The surface covered by the binder was made largely of loops, with neighboring strand residues and the start of a helix, and it mixed aromatic side chains with charges of both signs. It belonged to the ribosome hibernation promoting factor from Victivallales, and the binder was a nanobody, numbered here sequentially along its chain.

Target sequence: MNLNLTGRQFDITPSIREYVEARIAAVTEDKTLNITSVNVVMDREKTRFQTNIVLNCKYHVFEATVEDFDLYKSFDAAADKINVQLTKLKEKLRDNHQAEPLREAESKSEAAAADSAE

Starting nanobody: QVQLQESGGGLVQAGGSLRLSCTTSGLTGELIMMSWFRQAPGEEREFVGAILTTSDHADYADSVKGRFTISRDNAKNTFYLQMNSLKTEDTAVYYCAALISDSDNKYRFKLYWGQGTQVTVSS

A model of the two together, with the target as the first chain:
């Protein structure tokens, strides 16, 4: 999983980078999601900061954008929105797995898993 | 090295006024924006207001609009937060934060924070 953190119009200080890295690591800790990359862009317009997060996993792209006068709040809220979307995906994957009979799935699981993995 | 120091906090009765100061030193570039935040015990940090030094454009949180005003004195490298008609809900530690540019690149900024000053509003 690749994390790219970019500051437009201001430097990403070590403190900002450390905070972002820790939070994204927590959001992406579930390895079963096959998260490939997370792109975080922090920007400023007038007195407000904007954080955009694009998270890529095997079959999905999730995006959130939040603006706040507090840079850290703009990031935290964007990360929360991503986490909600990831949680919904995890619930769908678990529900689909539980709905499929295990014994029948043994012969079809490789084909069905490949189809699901698309 | 850039330093921000808040001062002017204290105890005040509801309906009263205080003026906070944020003095800057060690600037390595141009100060583009000064912001004020506050945090009460057990609560998240809350935006109070901000001013852009290039345009004097200011924004304030709804909770303080009309009561608080940000101003500056460039001769003293100081920004002020004038707080009028104070309420007990305004009790918090107040922080200033500055966005300061690189002198060689006007599109690169760093965000710096002060250590805070306590404001207590009694009823």
């Amino acid at each position: 999983m690749n994390l790219n953190l970019t500051g437009r119009q201001f430097d990403i200080t070590p403190s900002i980078r450390e905070y972002v890295e820790a939070r994204i690591a927590a959001v992406t800790e579930d390895k079963t999601l096959n998260i490939t990359s997370v792109n975080v862009v922090m920007d400023r317009e007038k007195t407000r900061f904007q954080t955009n997060i694009v998270l890529n996993c095997k079959y999905h792209v999730f995006e959130a954008t939040v603006e706040d006068f507090d840079l850290y709040k703009s990031f935290d809220a964007a990360a929360d929105k991503i986490n909600v979307q990831l949680t919904k995906l995890k619930e769908k994957l678990r529900d689909n797995h539980q709905a499929e009979p295990l014994r029948e799935a043994e012969s079809k699981s490789e084909a069905a898993a490949a189809d699901s993995a698309e | 090295q850039v330093q921000l120091q808040e001062s002017g906090g204290g105890l005040v009765q509801a309906g009263g006024s205080l003026r906070l100061s944020c003095t800057t030193s060690g600037l390595t570039g141009e100060l583009i924006m000064m912001s004020w935040f506050r945090q009460a015990p057990g609560e998240e940090r809350e935006f109070v207001g901000a001013i852009l030094t290039t345009s004097d454009h200011a924004d304030y949180a709804d909770s303080v609009k009309g009561r608080f005003t940000i101003s500056r004195d460039n001769a003293k490298n100081t920004f002020y937060l004038q707080m009028n008609s104070l309420k007990t809900e305004d009790t918090a530690v107040y922080y200033c934060a500055a966005l300061i540019s690189d002198s060689d690149n006007k599109y690169r900024f760093k965000l710096y924070w002060g250590q805070g000053t306590q404001v207590t509003v009694s009823s």

All structures were predicted, and every effect on binding was computed from them rather than measured. In the starting model, binder M33, A50, L52 and D59 surrounded target T47. The framework set F47 against target F69, and F37 and R45 against target D70, while CDR3 reached target R44 and the Q9–D11 loop. Every swap was made in the nanobody, and each trial was compared with the parent sequence, meaning the best design up to that point.

The first trial, D104R with R108Q, was predicted to diminish binding. Binder R108 had formed a salt bridge with target D11, whereas D104 had no lasting contact. The variant could not be placed reliably on the target, so there were no new contacts to show which swap mattered.

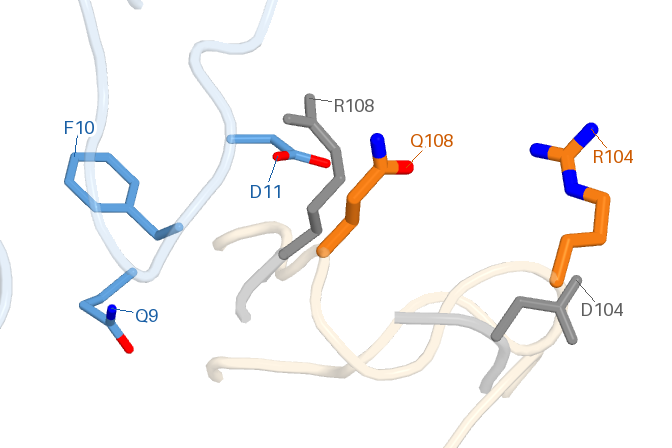
D104R and R108Q near target Q9, F10 and D11, with old side chains gray, new ones orange and target residues blue. In every panel, a dashed line is a polar contact in that particular model; a bond that most other predictions lack is treated as absent in the text.

With S103L, Y107S and F109G, the modelled interaction got much stronger. Binder F109 had rested against target Q9 and F10. Glycine gave up that packing but kept the backbone-to-backbone hydrogen bond with target D11. Binder S107 now grazed target Q9 and F10, binder L111 settled against target F49, and position 103 still had no steady contact. Shedding two aromatic rings may have let CDR3 fit the target loop more comfortably, though no swap was tested alone. This variant became the parent sequence.

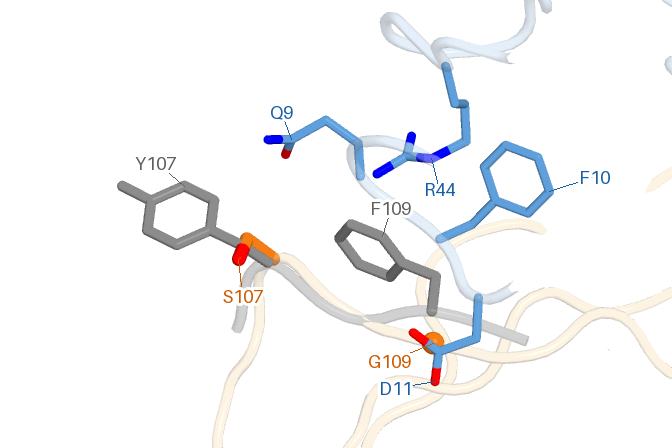
F109G and Y107S beside target Q9, F10, D11 and R44.

Pairing I32E with R108Q was computed to be highly unfavorable. Binder I32 had lightly touched target R44, and R108 had paired with target D11. A glutamate near an arginine might look attractive, but no dependable complex emerged to support such a pairing.

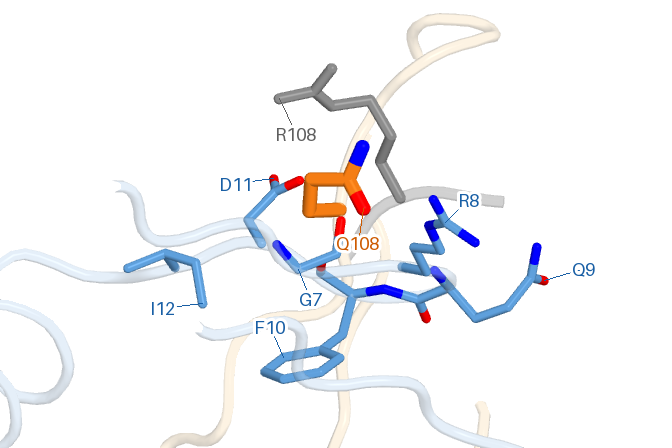
R108Q overlaid on the parent pose, with target G7 through I12.

S107F, G109N and K110S together were predicted to diminish binding sharply. All three positions had faced the same target loop, with binder K110 lying against target D11 and T13. Added bulk at 107 and 109 may have disturbed that fit, but the variant's placement was too uncertain to tell.

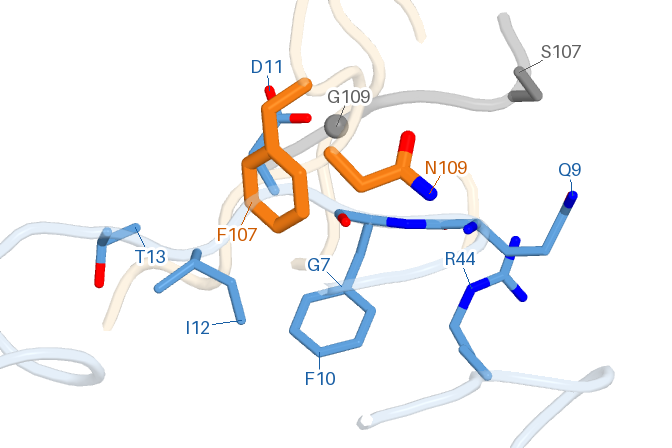
S107F and G109N on the parent pose, near target Q9 through T13 and R44.

The modelled interaction got weaker with G109P and K110Q. Binder P109 kept the backbone bond to target D11 and added packing against F10, while binder Q110 hydrogen-bonded to target D11 and stayed against T13. Binder L111, however, lost its contact with target F49. Proline restricts the backbone, so the local gains may have come at a cost to the loop's overall fit.

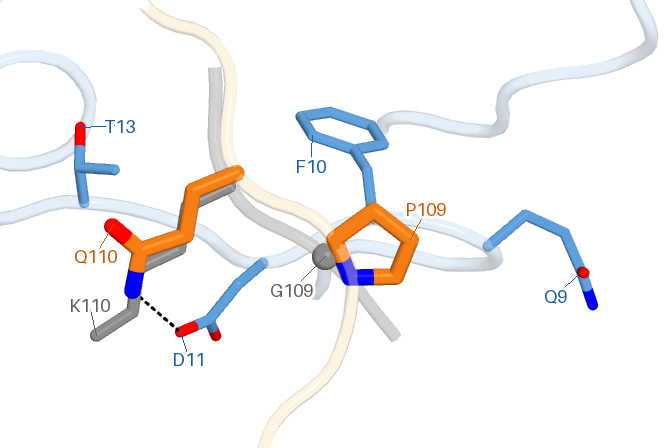
G109P and K110Q with target Q9, F10, D11 and T13.

Combining S101R with G109P was computed to be unfavorable. Neither residue at binder position 101 held a steady contact. P109 again met target F10 and bonded to D11, and binder F37 gained contact with target F69. These contacts did not explain the decline, although proline was common to this trial and the previous one.

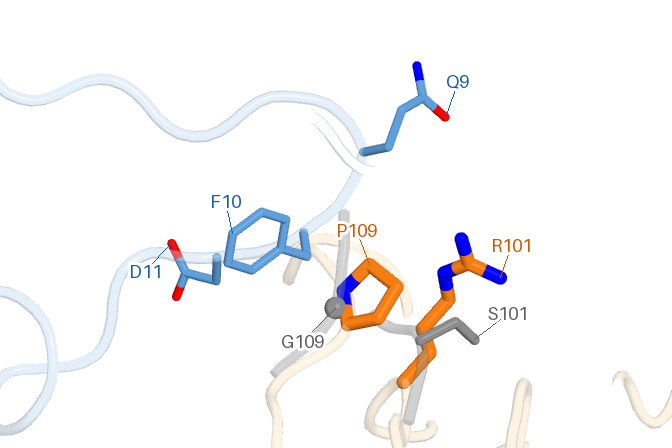
G109P and S101R with target Q9, F10 and D11.

D59V and R108Q made the modelled interaction much weaker. Binder D59 had hydrogen-bonded to target T47 and leaned on F69, while R108 had faced target D11. Valine's side chain cannot form that hydrogen bond, a plausible cost, but without a trustworthy pose the swaps could not be separated.

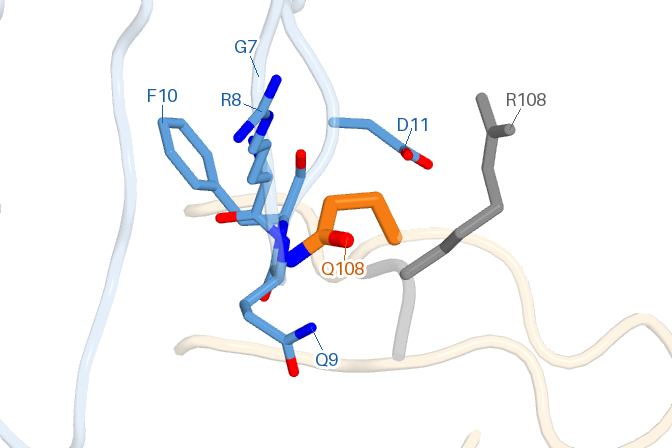
R108Q superimposed on the parent pose, beside target G7 through D11.

A trial of A50I, L99S and G109W was predicted to diminish binding greatly. Binder A50 had sat against target T47, L99 against target R44, and G109 along the backbone of target D11. No convincing complex was found. Enlarging two small interface residues may have caused crowding, and serine offers less packing surface than leucine.

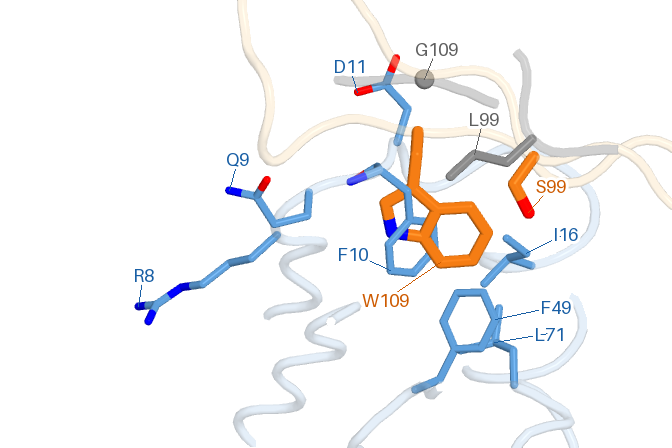
G109W and L99S on the parent pose, with target residues including F10, D11 and F49.

For L52E with D59F, the computed effect was strongly unfavorable. Binder L52 had lain against target K46 and T47, and D59 had bonded to the same threonine. The variant had no reliable pose. Any attraction between glutamate and target K46 apparently failed to make up for exchanging the polar and nonpolar roles around T47.

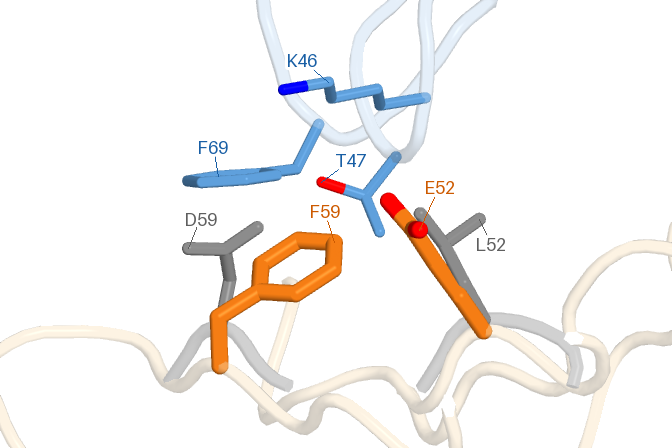
L52E and D59F on the parent pose, beside target K46, T47 and F69.

The modelled interaction became far weaker with I32P, D59L and G109D. The original residues had touched target R44, T47 and D11, respectively, and their replacements could not be located with confidence. Leucine lacks aspartate's hydrogen-bonding group, and binder D109 might have repelled target D11, but both explanations remained inferences.

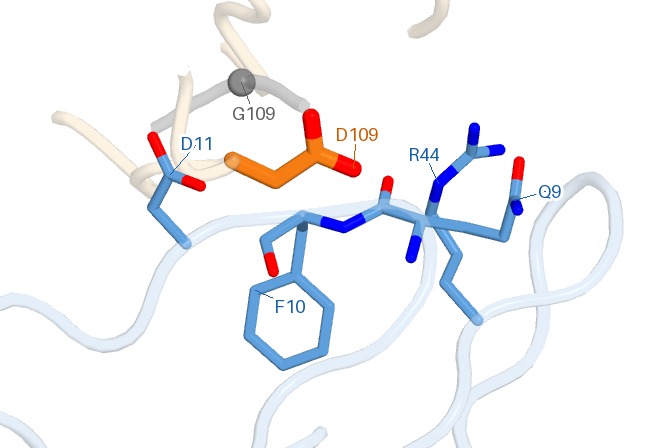
G109D overlaid on the parent pose, near target Q9, F10, D11 and R44.

M33A, S107N and L111I were computed to be very unfavorable. Binder M33 had spanned target T47 and F49, L111 had also met that phenylalanine, and S107 had skimmed target Q9 and F10. The binding arrangement became uncertain, perhaps because the swaps thinned the nonpolar cover over target F49.

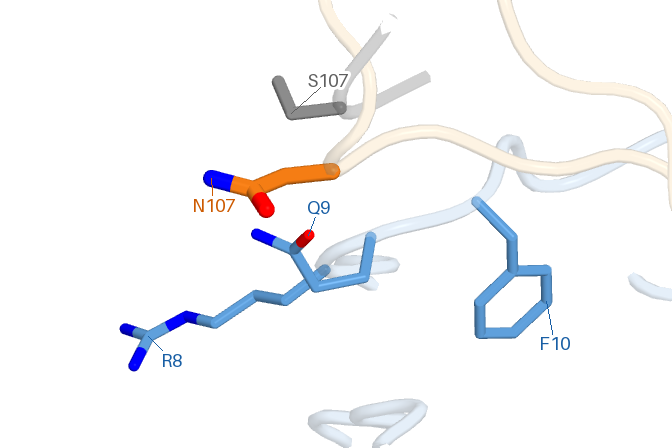
S107N on the parent pose, next to target R8, Q9 and F10.

Introducing L99F, K110R and L111Y was predicted to diminish binding markedly. Binder F99 kept target R44 and reached F10, and binder R110 preserved the contacts with target D11 and T13. Binder Y111, however, only brushed target F49 and F69, where leucine had packed against F49. The larger aromatic residues may have fitted poorly, though the contact changes were modest for so large a decline.

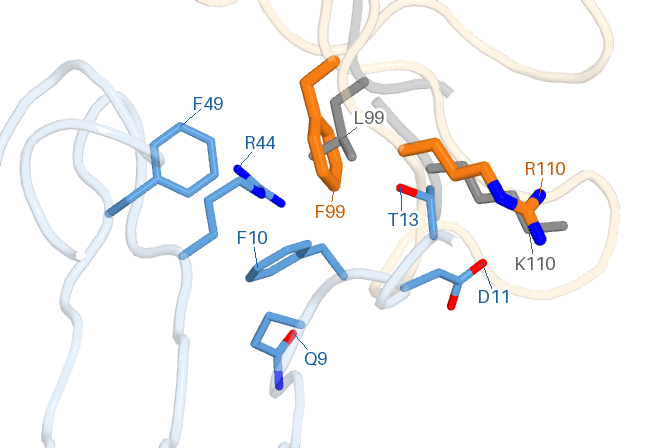
L99F and K110R among target Q9, F10, D11, T13, R44 and F49.

L52Y and G109Y left the modelled interaction much weaker. Tyrosines replaced the leucine against target K46 and T47 and the glycine bonded to target D11, and no credible pose resulted. Crowding was possible at either site, although the starting design had accommodated a ring at binder position 109.

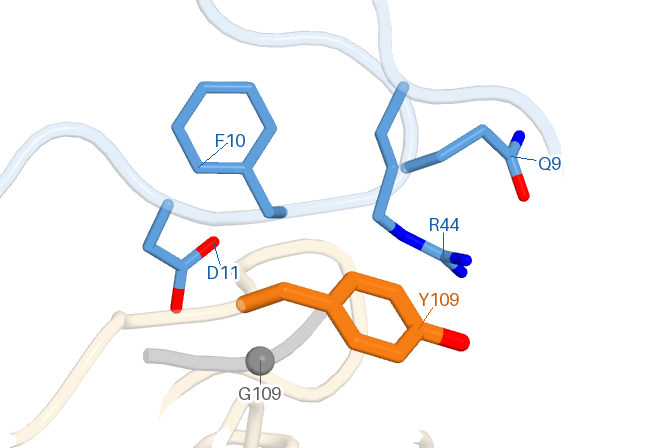
G109Y on the parent pose, with target Q9, F10, D11 and R44.

The combination of L52G, S107T and K110Y was computed to be strongly unfavorable. Binder T107 and Y110 made much the same contacts as their predecessors, but G52 lost target K46 and scarcely reached T47, and binder L111 came away from target F49. New contacts from binder F37, L99 and G109, to target F69, F10 and D11 respectively, did not compensate. Lost packing around target T47 and F49 seemed the likeliest cause.

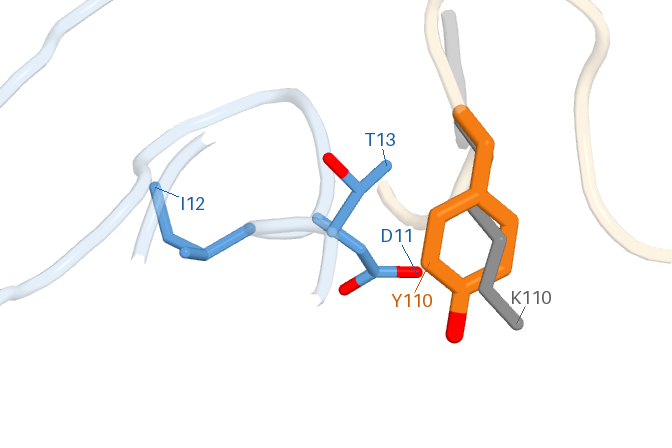
K110Y beside target D11, I12 and T13.

S107L with G109L was predicted to diminish binding substantially. The small residues had lain along target Q9, F10 and D11, and the leucine variant could not be positioned reliably. Nonpolar bulk here apparently brought no benefit, despite the nearby ring of target F10.

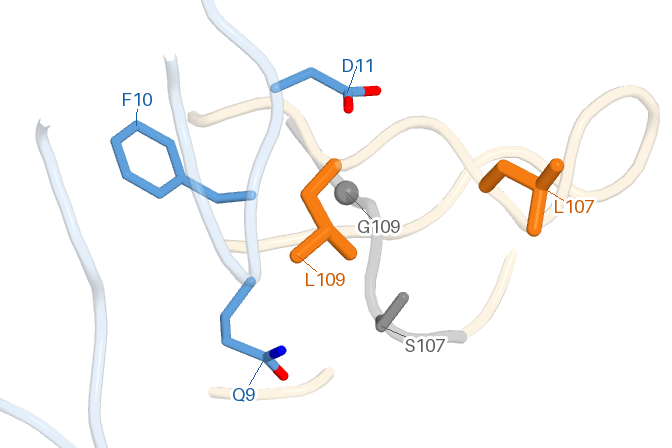
S107L and G109L on the parent pose, facing target Q9, F10 and D11.

K106H with R108Q was predicted to boost binding. Binder Q108 gave up the salt bridge to target D11, but it hydrogen-bonded to the backbone of target Q9, packed against Q9 and F10, and used its own backbone to bond to D11. Binder H106 lightly touched target D11, where lysine had made no steady contact. Binder S107 also gained a hydrogen bond to target D11, and L99 reached target F10. This network may have outweighed the lost charge pair, and both swaps were kept. R108Q had also appeared in three unfavorable trials, so its partner swaps evidently mattered, and neither swap here could take sole credit.

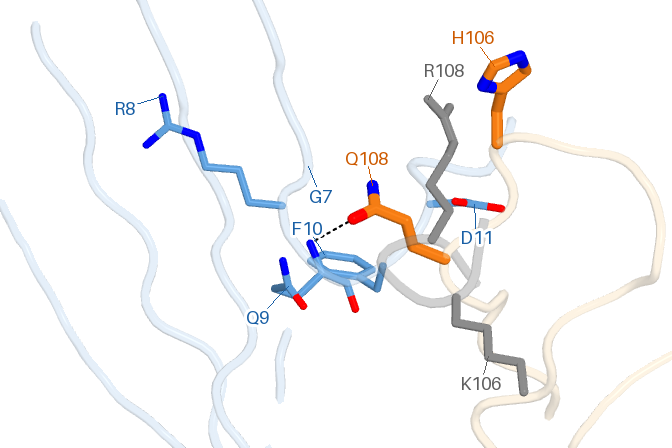
K106H and R108Q alongside target G7 through D11.

That variant was the best overall, carrying S103L, K106H, Y107S, R108Q and F109G, all in CDR3. Its modelled interaction was much stronger than that of the starting nanobody, although the interface was predicted with only moderate confidence.

Final nanobody: QVQLQESGGGLVQAGGSLRLSCTTSGLTGELIMMSWFRQAPGEEREFVGAILTTSDHADYADSVKGRFTISRDNAKNTFYLQMNSLKTEDTAVYYCAALISDLDNHSQGKLYWGQGTQVTVSS

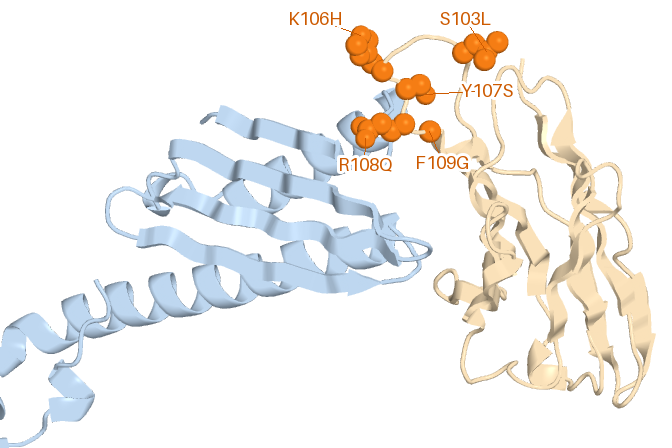
The whole final complex, with the target pale blue, the binder pale orange and side chains that differ from the start as orange spheres.

Against this target, the predictions favored a CDR3 that followed the Q9–D11 loop through hydrogen bonds, several involving backbone. In the binder, that meant a small polar serine at 107, glycine at 109, and glutamine at 108 when accompanied by H106, with K110 lying against target D11 and T13. Around target R44, T47 and F49, they favored keeping the binder's nonpolar M33, A50, L52, L99 and L111, along with D59 as a hydrogen-bond partner for target T47. Framework F37, R45 and F47 covered target F69 and D70, with R45 supplying a salt bridge, but these were never varied.

The predictions disfavored designs with bulky residues at binder position 107, anything but glycine at 109, or replacements for L52 and D59. Because swaps always came in groups, these preferences described combinations rather than isolated effects. Extra contacts alone were a poor guide, particularly when packing around target T47 or F49 was lost in exchange.